# Reshaping a nanobody against a MerR family regulator

The target, a MerR family transcriptional regulator from Gammaproteobacteria: MQTAKLDEIITGILEEDERFSLGDLCRACCLPAEQLLEMVDEGIIEPLDYQQTTTAWQFAGNSVVRVRTVIRLQQDLGINLAGAALAVELLDEIKVLRGSLRRGEHDH

The starting nanobody: QVQLQESGGGLVQAGSSLRLACAATGSTSNILLIGWYRQAPGKQRGMVAIITFLGSLRYADSVKGRFTISRDNAKNTVYLQMNSLKPEDTATYYCHAAGPPPNLLSLEFDNYWGQGTQVTVSS

This is the structural model for those sequences.
């Protein structure tokens, strides 16, 4: 299985098909709700509809990956939450740029 | 680290049923999804069925209505119930699991594969 095709399948499921509550996210990441709410405040993860109560909030499945990345950044680099939020945004941009380079590499 | 072990393959007649099992061991709490792929000789490995940790399901069009994926969390085992088997379902079936990227700079999911189990459906 080519890695790019597999990544596309996984990404599609997590971004498009999965909806989970704040409680589901707490259980999946083994974190208290207070920490996840701080990440919402920082823009690291976003509920699909902010106007709902927090108990009705739903998150896309890729939120689990973003939360785990932030926790690893804080633990491994000792940076505060705002620094981790910036790092995740930069990692997102790197992923976009690397994707563009791979497509360009197939032009002979 | 996640290890996947498939079982339940075999030789059956068309129209029969089989149930595949995939037992997951190791650091399984981080698995985002787990499922089945298959590969017939000379063909590309293709998705068959996937279940996420929250229970969302996806099936290939060719198996919808005939195959059912399910999970037993107590046993860390995922099953593929294959009904109404056709000769076209003949393939090696591989269990697959995906976890989050393994380190800070990795941008790809952490993919785990089993060794495969053969399913052969005769006419």
């Amino acid at each position: 299985m080519q890695t790019a095709k597999l990544d596309e399948i996984i990404t599609g499921i997590l971004e498009e098909d999965e909806r989970f509550s704040l409680g589901d996210l707490c259980r999946a990441c083994c974190l208290p709700a207070e920490q996840l709410l701080e990440m919402v405040d920082e823009g690291i993860i976003e509920p699909l509809d902010y106007q709902q109560t927090t108990t009705a909030w739903q998150f896309a499945g890729n939120s689990v990956v973003r939360v785990r990345t932030v926790i690893r950044l804080q633990q491994d680099l000792g940076i505060n939450l705002a620094g981790a939020a910036l790092a995740v945004e930069l990692l997102d941009e790197i992923k976009v740029l690397r994707g563009s380079l791979r497509r360009g590499e197939h032009d002979h | 680290q996640v290890q996947l072990q498939e079982s339940g393959g075999g030789l059956v007649q068309a129209g029969s049923s089989l149930r595949l099992a995939c037992a997951a061991t190791g650091s399984t709490s981080n698995i985002l999804l787990i499922g089945w792929y298959r590969q017939a000789p000379g063909k590309q490995r293709g998705m068959v069925a996937i279940i996420t940790f929250l229970g969302s399901l996806r099936y290939a069009d060719s198996v919808k209505g005939r195959f059912t994926i399910s999970r037993d969390n107590a046993k860390n085992t995922v099953y593929l119930q294959m009904n109404s088997l056709k000769p076209e379902d003949t393939a090696t079936y591989y269990c697959h699991a995906a976890g989050p990227p393994p380190n800070l700079l990795s941008l790809e999911f952490d993919n785990y594969w089993g060794q495969g189990t053969q399913v052969t459906v005769s006419s």

The site is mostly helical. Target Leu6, Ile10, Ile13 and Leu14 form a hydrophobic ridge that meets the nanobody's framework and binding loops (CDRs). CDR2 also reaches an acidic target loop around Glu18, while CDR3 extends to target Arg72 and Arg98. Numbering is sequential along each chain, with no antibody scheme. Nothing here has been assayed: all structures and effects on binding are a model's predictions.

## The hydrophobic ridge

The first variant changes nanobody leucine 33 and histidine 96 to tryptophan, and predicted binding is greatly reduced. Leu33 originally rests against target Ile10 and Ile13, and His96 against target Leu6. The variant cannot be placed reliably, perhaps because the ridge leaves too little room for two indole rings. The starting design remains the current lead, on which each variant is built until one improves on it.

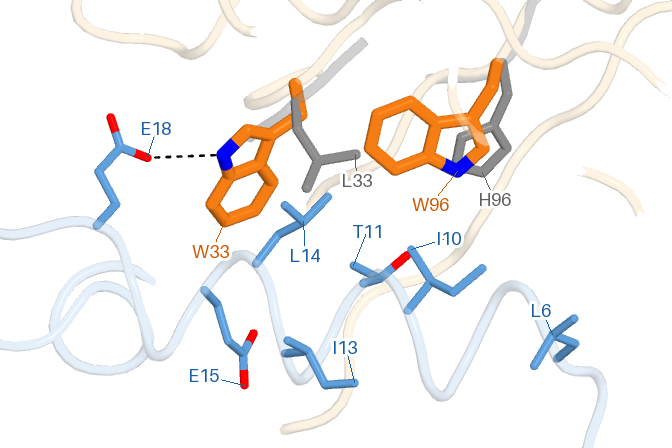
Leucine 33 and histidine 96 to tryptophan near target Leu6, Ile10 and Ile13, with old side chains gray, new ones orange and target residues blue. In every panel, a dashed line is a polar contact in that particular model; the text follows the consensus of the predictions, so the two can differ.

Asparagine 111 to arginine is strongly disfavored by the calculation. The asparagine touches target Leu6, whereas the variant has no dependable pose. Arginine could in principle pair with nearby target Asp7, but its long, charged side chain may fit poorly beside the ridge.

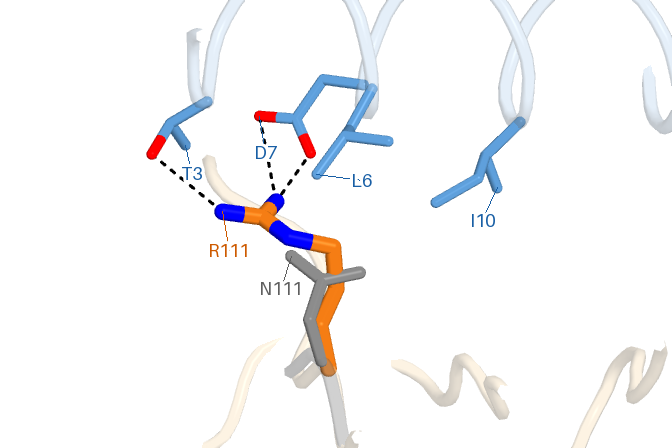
Asparagine 111 to arginine, near target Leu6 and Asp7.

## The acidic loop and other charged contacts

Threonine 52 to valine with glutamate 108 to arginine is computed to be unfavorable. Valine still touches target Glu18 but lacks the hydroxyl that hydrogen-bonded to it. At nanobody position 108, a salt bridge with target Arg102 becomes a meeting of two positive charges. Either change could account for the decline.

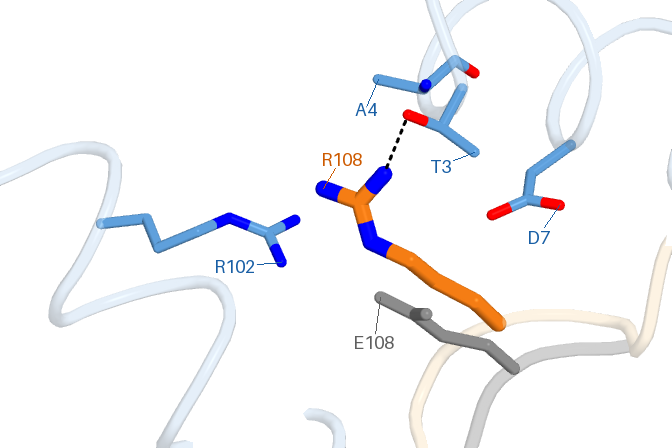
Glutamate 108 to arginine, near target Thr3, Asp7 and Arg102.

Changing both threonine 52 and serine 56 to arginine is predicted to diminish binding sharply. Both original residues hydrogen-bond to target Glu18, and no reliable complex emerges without them. Complementary charge apparently cannot make up for so much added bulk.

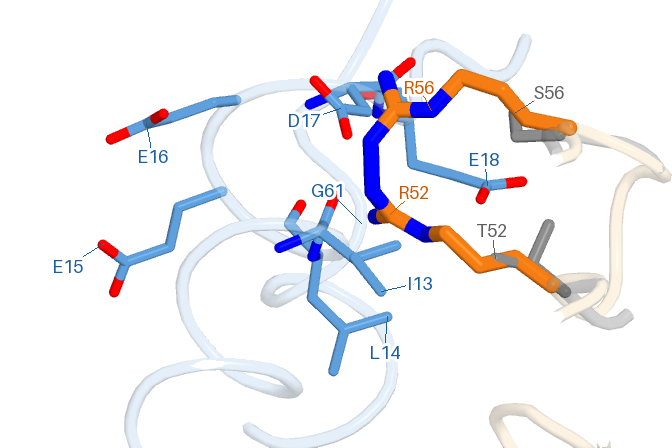
Threonine 52 and serine 56 to arginine, overlaid on the earlier pose near target Glu16, Asp17 and Glu18.

With threonine 52 to glutamate and leucine 54 to histidine, predicted binding is greatly reduced. The pose is uncertain, so only the old contacts offer clues. Glutamate would bring a negative charge toward target Glu18, and histidine would make leucine's contact with target Phe20 more polar.

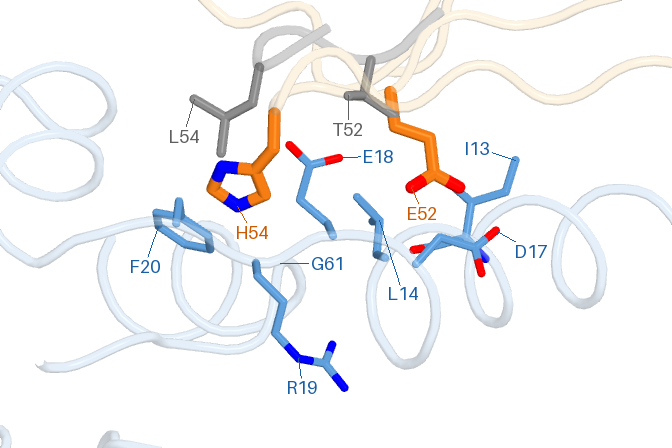
Threonine 52 to glutamate and leucine 54 to histidine, overlaid on the earlier pose near target Glu18 and Phe20.

## Nonpolar contacts of CDR3 and the ridge

Leucine 107 to asparagine with asparagine 111 to tyrosine is disfavored by the calculation. Nanobody Leu107 lies along target Ile94, Lys95 and Arg98, whose carbon chains probably suit it better than a short amide. Tyrosine might also crowd target Leu6, but the model offers no trustworthy pose to check.

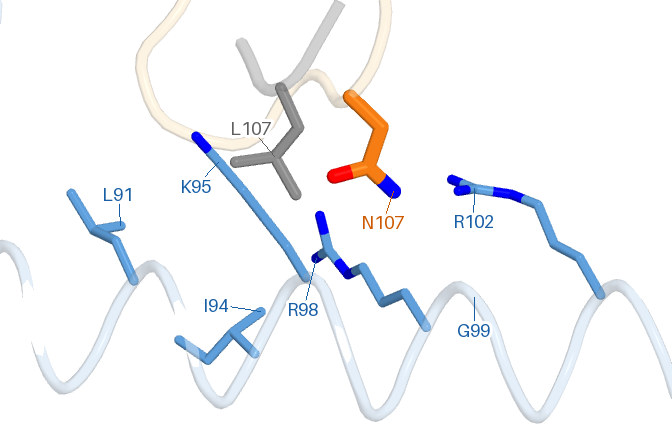
Leucine 107 to asparagine, near target Ile94, Lys95 and Arg98.

Isoleucine 50 to leucine is predicted to diminish binding. The isoleucine sits against target Ile13, and the variant's placement is uncertain. These side chains are isomers, which suggests that the position of the branch matters here.

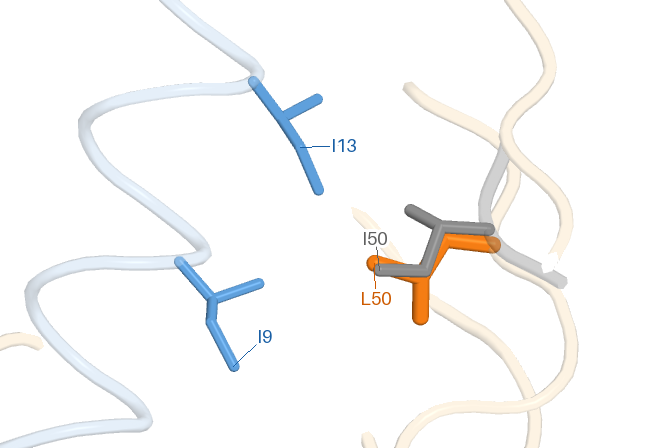
Isoleucine 50 to leucine, near target Ile9 and Ile13.

Changing histidine 96 and leucine 105 to tyrosine is computed to be unfavorable. Nanobody Tyr96 keeps the contact with target Leu6 and adds Ile10, while Tyr105 loses leucine's glancing touch on target Leu91 and Arg98. These contacts do not readily explain the decline.

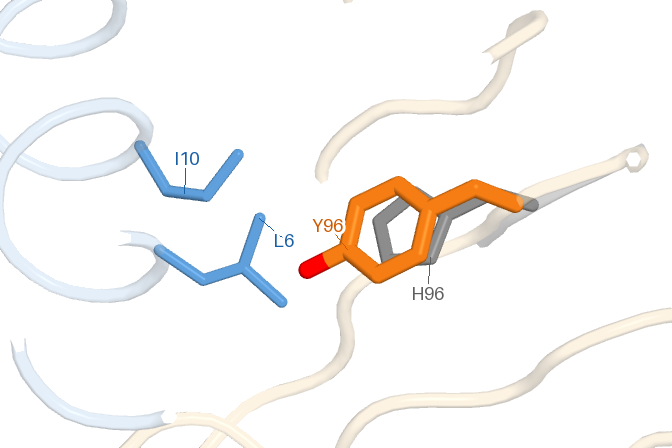
Histidine 96 to tyrosine, near target Leu6 and Ile10.

Phenylalanine 109 to leucine leaves predicted binding essentially unchanged. The ring spans target Asp7, Ile10 and Leu14, whereas leucine reaches only Ile10, which may be the contact that matters most. The replacement is not carried forward.

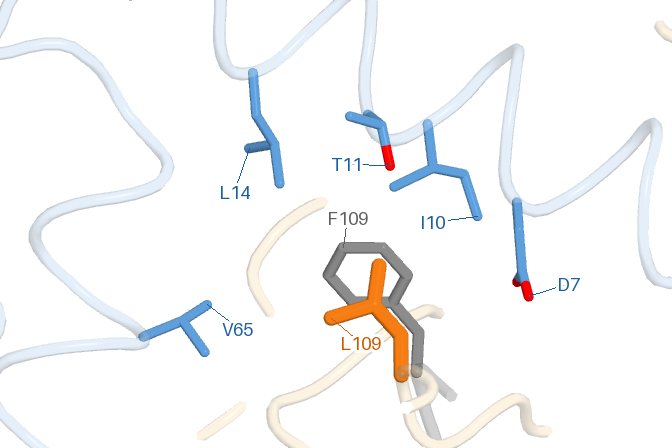
Phenylalanine 109 to leucine, near target Asp7, Ile10 and Leu14.

## Along the CDR3 loop

Changing proline 101 and leucine 107 to glycine reduces predicted binding. The proline touches target Val65 and makes a backbone hydrogen bond to target Arg72, while the leucine covers the target helix around Lys95. Neither glycine holds a lasting contact, and their flexibility may also make the loop costlier to order.

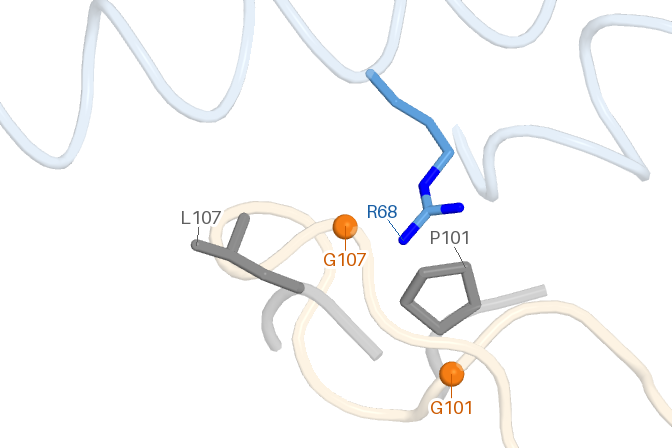
Proline 101 and leucine 107 to glycine, with the old nanobody overlaid on the new pose and target Arg68 drawn.

With proline 101 to tyrosine and glutamate 108 to asparagine, predicted binding is about unchanged. Tyrosine preserves proline's contacts and adds a hydrogen bond to target Lys95. Asparagine gives up the salt bridge with target Arg102 but removes a negative charge beside target Asp7. Gains and losses may cancel, and the starting design stays the current lead.

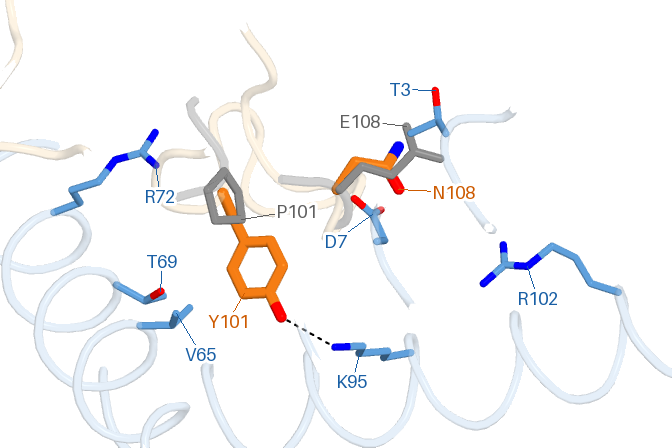
Proline 101 to tyrosine and glutamate 108 to asparagine, with target Asp7, Val65, Lys95 and Arg102.

Nanobody proline 102 to arginine with asparagine 111 to histidine is predicted to boost binding. The arginine keeps proline's backbone hydrogen bond to target Arg72. Histidine stays against target Leu6 and adds a hydrogen bond to target Asp7, as suits a flat ring with polar edges. That bond is a plausible cause, although neither replacement is tested alone. This variant becomes the current lead.

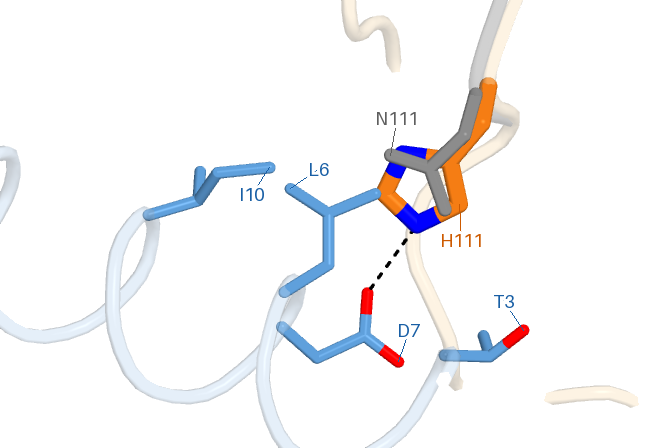
Asparagine 111 to histidine, near target Leu6 and Asp7.

## CDR1 and CDR3 against the helices

Leucine 33 to valine with proline 100 to leucine is disfavored by the calculation. The shorter valine keeps target Ile10 but loses Ile13, while the new leucine adds target Val65 to proline's contact with target Arg68. Nanobody Leu32 and His96 also part from target Val64 and Leu6, respectively, so the cost may be spread across the interface.

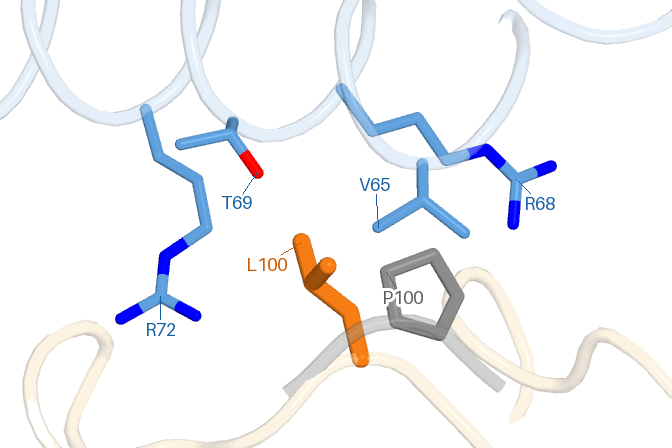
Proline 100 to leucine, near target Val65 and Arg68.

Serine 106 to arginine with leucine 107 to valine is computed to be roughly neutral and is not kept. The serine has no stable partner, and the arginine approaches the like charge of target Arg98. Valine loses leucine's hold on that helix. A new contact between nanobody Leu105 and target Leu91 may partly compensate.

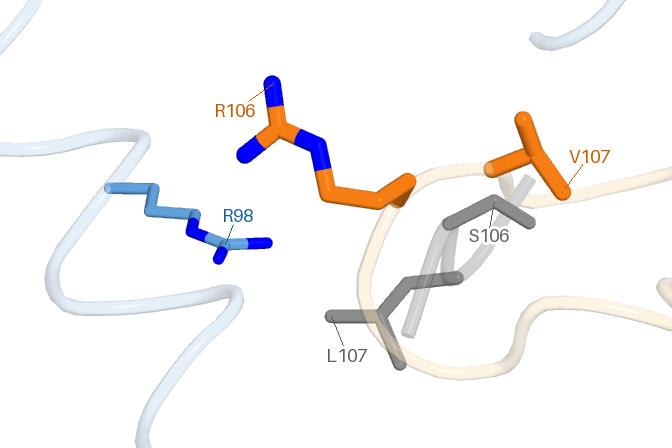
Serine 106 to arginine and leucine 107 to valine, with the old nanobody overlaid on the new pose and target Arg98 drawn.

Leucine 33 to phenylalanine with nanobody arginine 102 to glutamine reduces predicted binding. Phenylalanine adds target Leu14 to Ile10 and Ile13, and glutamine retains the backbone bond to target Arg72. However, nanobody Ser29 loses its backbone bond to target Arg68, and nanobody His96 leaves target Leu6. The larger ring may gain contact at its neighbors' expense, or the lost charge may matter.

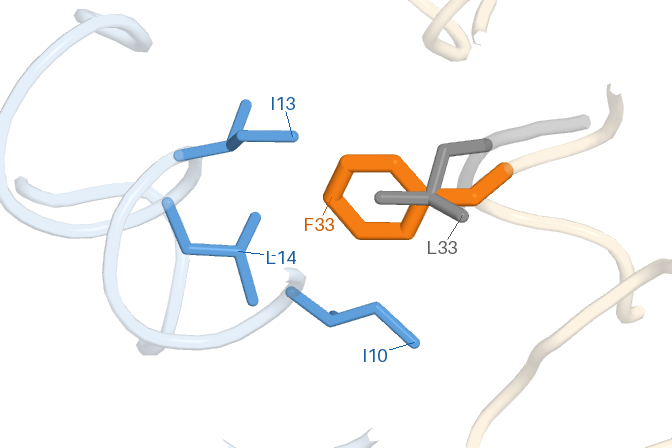
Leucine 33 to phenylalanine, near target Ile10, Ile13 and Leu14.

Leucine 104 to isoleucine with histidine 111 back to asparagine is computed to be unfavorable. Isoleucine keeps target Leu73 but trades target Thr69 and Arg72 for Leu77, and asparagine lacks histidine's bond to target Asp7. Either could be responsible, and the effects reach CDR2, where Thr52 switches its hydrogen bond from target Glu18 to Asp17.

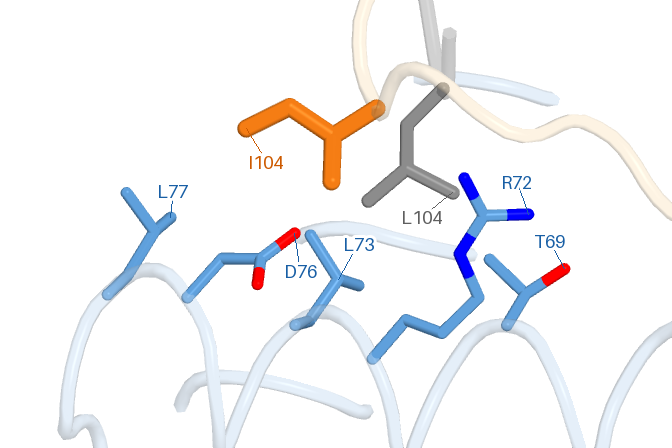
Leucine 104 to isoleucine, near target Thr69, Arg72, Leu73 and Leu77.

## The CDR2 tip and the neighboring ridge

With phenylalanine 53 to isoleucine and proline 100 to leucine, predicted binding is improved. The ring touches target Phe20 and Ala28, whereas isoleucine meets target Ala28 and Val64. Next door, nanobody Leu54 gains target Leu25 and Ala28, suggesting that a smaller residue lets the tip settle into this nonpolar patch. Nanobody Leu100, like the proline, lies against target Arg68. Both replacements enter the current lead.

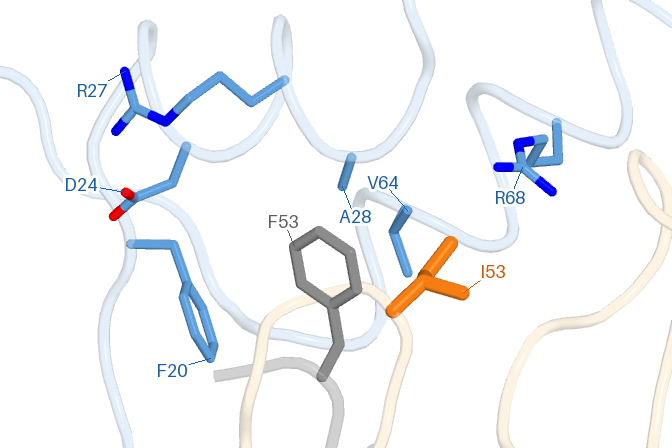
Phenylalanine 53 to isoleucine, near target Phe20, Ala28 and Val64.

Histidine 96 to lysine with phenylalanine 109 to asparagine is strongly disfavored by the calculation. Lysine contacts target Leu6, which histidine only grazes in the current lead. Asparagine merely brushes target Asp7 and Ile10 and loses Leu14, all of which the ring covered. Uncovering the ridge and putting a charge beside it could both be costly.

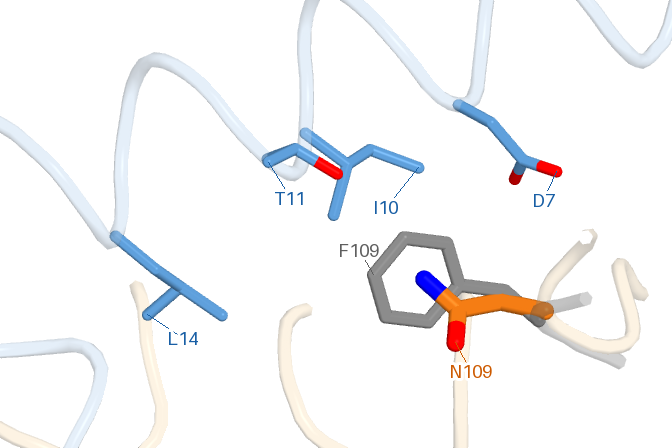
Phenylalanine 109 to asparagine, near target Asp7, Ile10 and Leu14.

Leucine 33 to valine, on its own, is computed to be favorable and is kept. In the current lead the leucine reaches only target Ile10, but valine meets Ile10, Ile13 and Leu14, and nanobody Thr52 also gains target Leu14. The shorter side chain may allow a closer approach. The earlier, disfavored variant with Val33 and Leu100 differs from this one only in having Phe53, so valine's benefit appears to depend on the CDR2 tip.

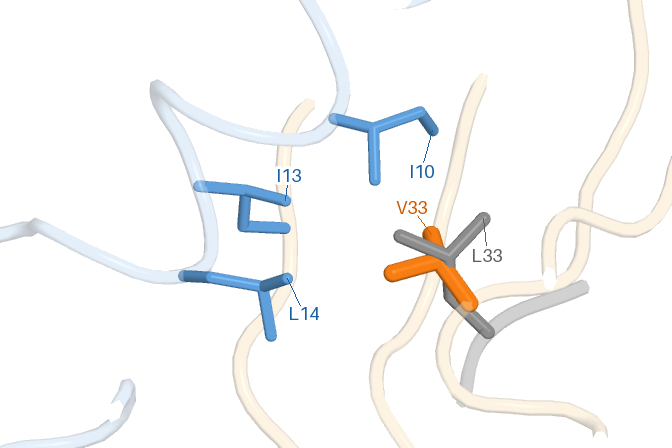
Leucine 33 to valine, near target Ile10, Ile13 and Leu14.

## The interface as a whole

That last variant is the best design, with predicted binding greatly improved over the start and a confidently modelled interface. It carries Val33, Ile53, Leu100, Arg102 and His111.

Its sequence: QVQLQESGGGLVQAGSSLRLACAATGSTSNILVIGWYRQAPGKQRGMVAIITILGSLRYADSVKGRFTISRDNAKNTVYLQMNSLKPEDTATYYCHAAGLPRNLLSLEFDHYWGQGTQVTVSS

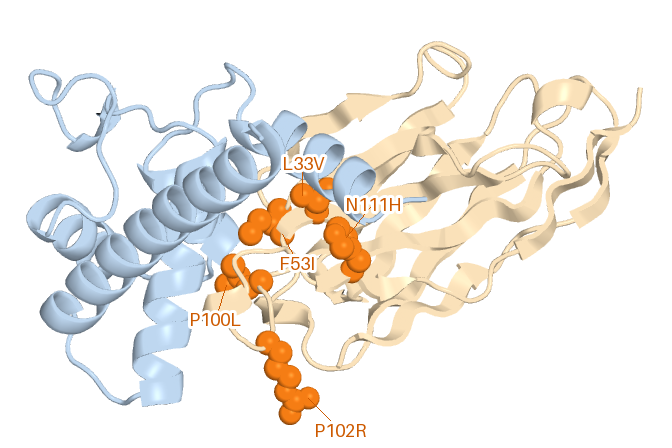
The final complex, with the target pale blue, the nanobody pale orange and side chains that differ from the start as orange spheres.

The predictions favor closely fitted nonpolar side chains on the target's ridge: isoleucine at nanobody position 50, phenylalanine or leucine at 109, and valine at 33 when isoleucine occupies 53. Nanobody Ile53 and Leu54 cover the patch around target Ala28 and Val64. In CDR3, Leu104 meets target Leu73 and Leu107 meets target Ile94, although one variant gives up the latter contact without a net predicted cost.

Around this core, they favor compact polar residues: nanobody Thr52 and Ser56 by the acidic loop, and His111 beside target Leu6 and Asp7. Nanobody positions 101 and 102 hold target Arg72 through backbone bonds, which survive several side-chain changes.

The calculations argue against paired tryptophans on the ridge, arginine at nanobody position 111, long charged residues by the acidic loop, paired glycines in CDR3, and polar groups in place of the ridge's nonpolar cover. Most of these warnings come from double replacements, so they apply most firmly to the combinations tried.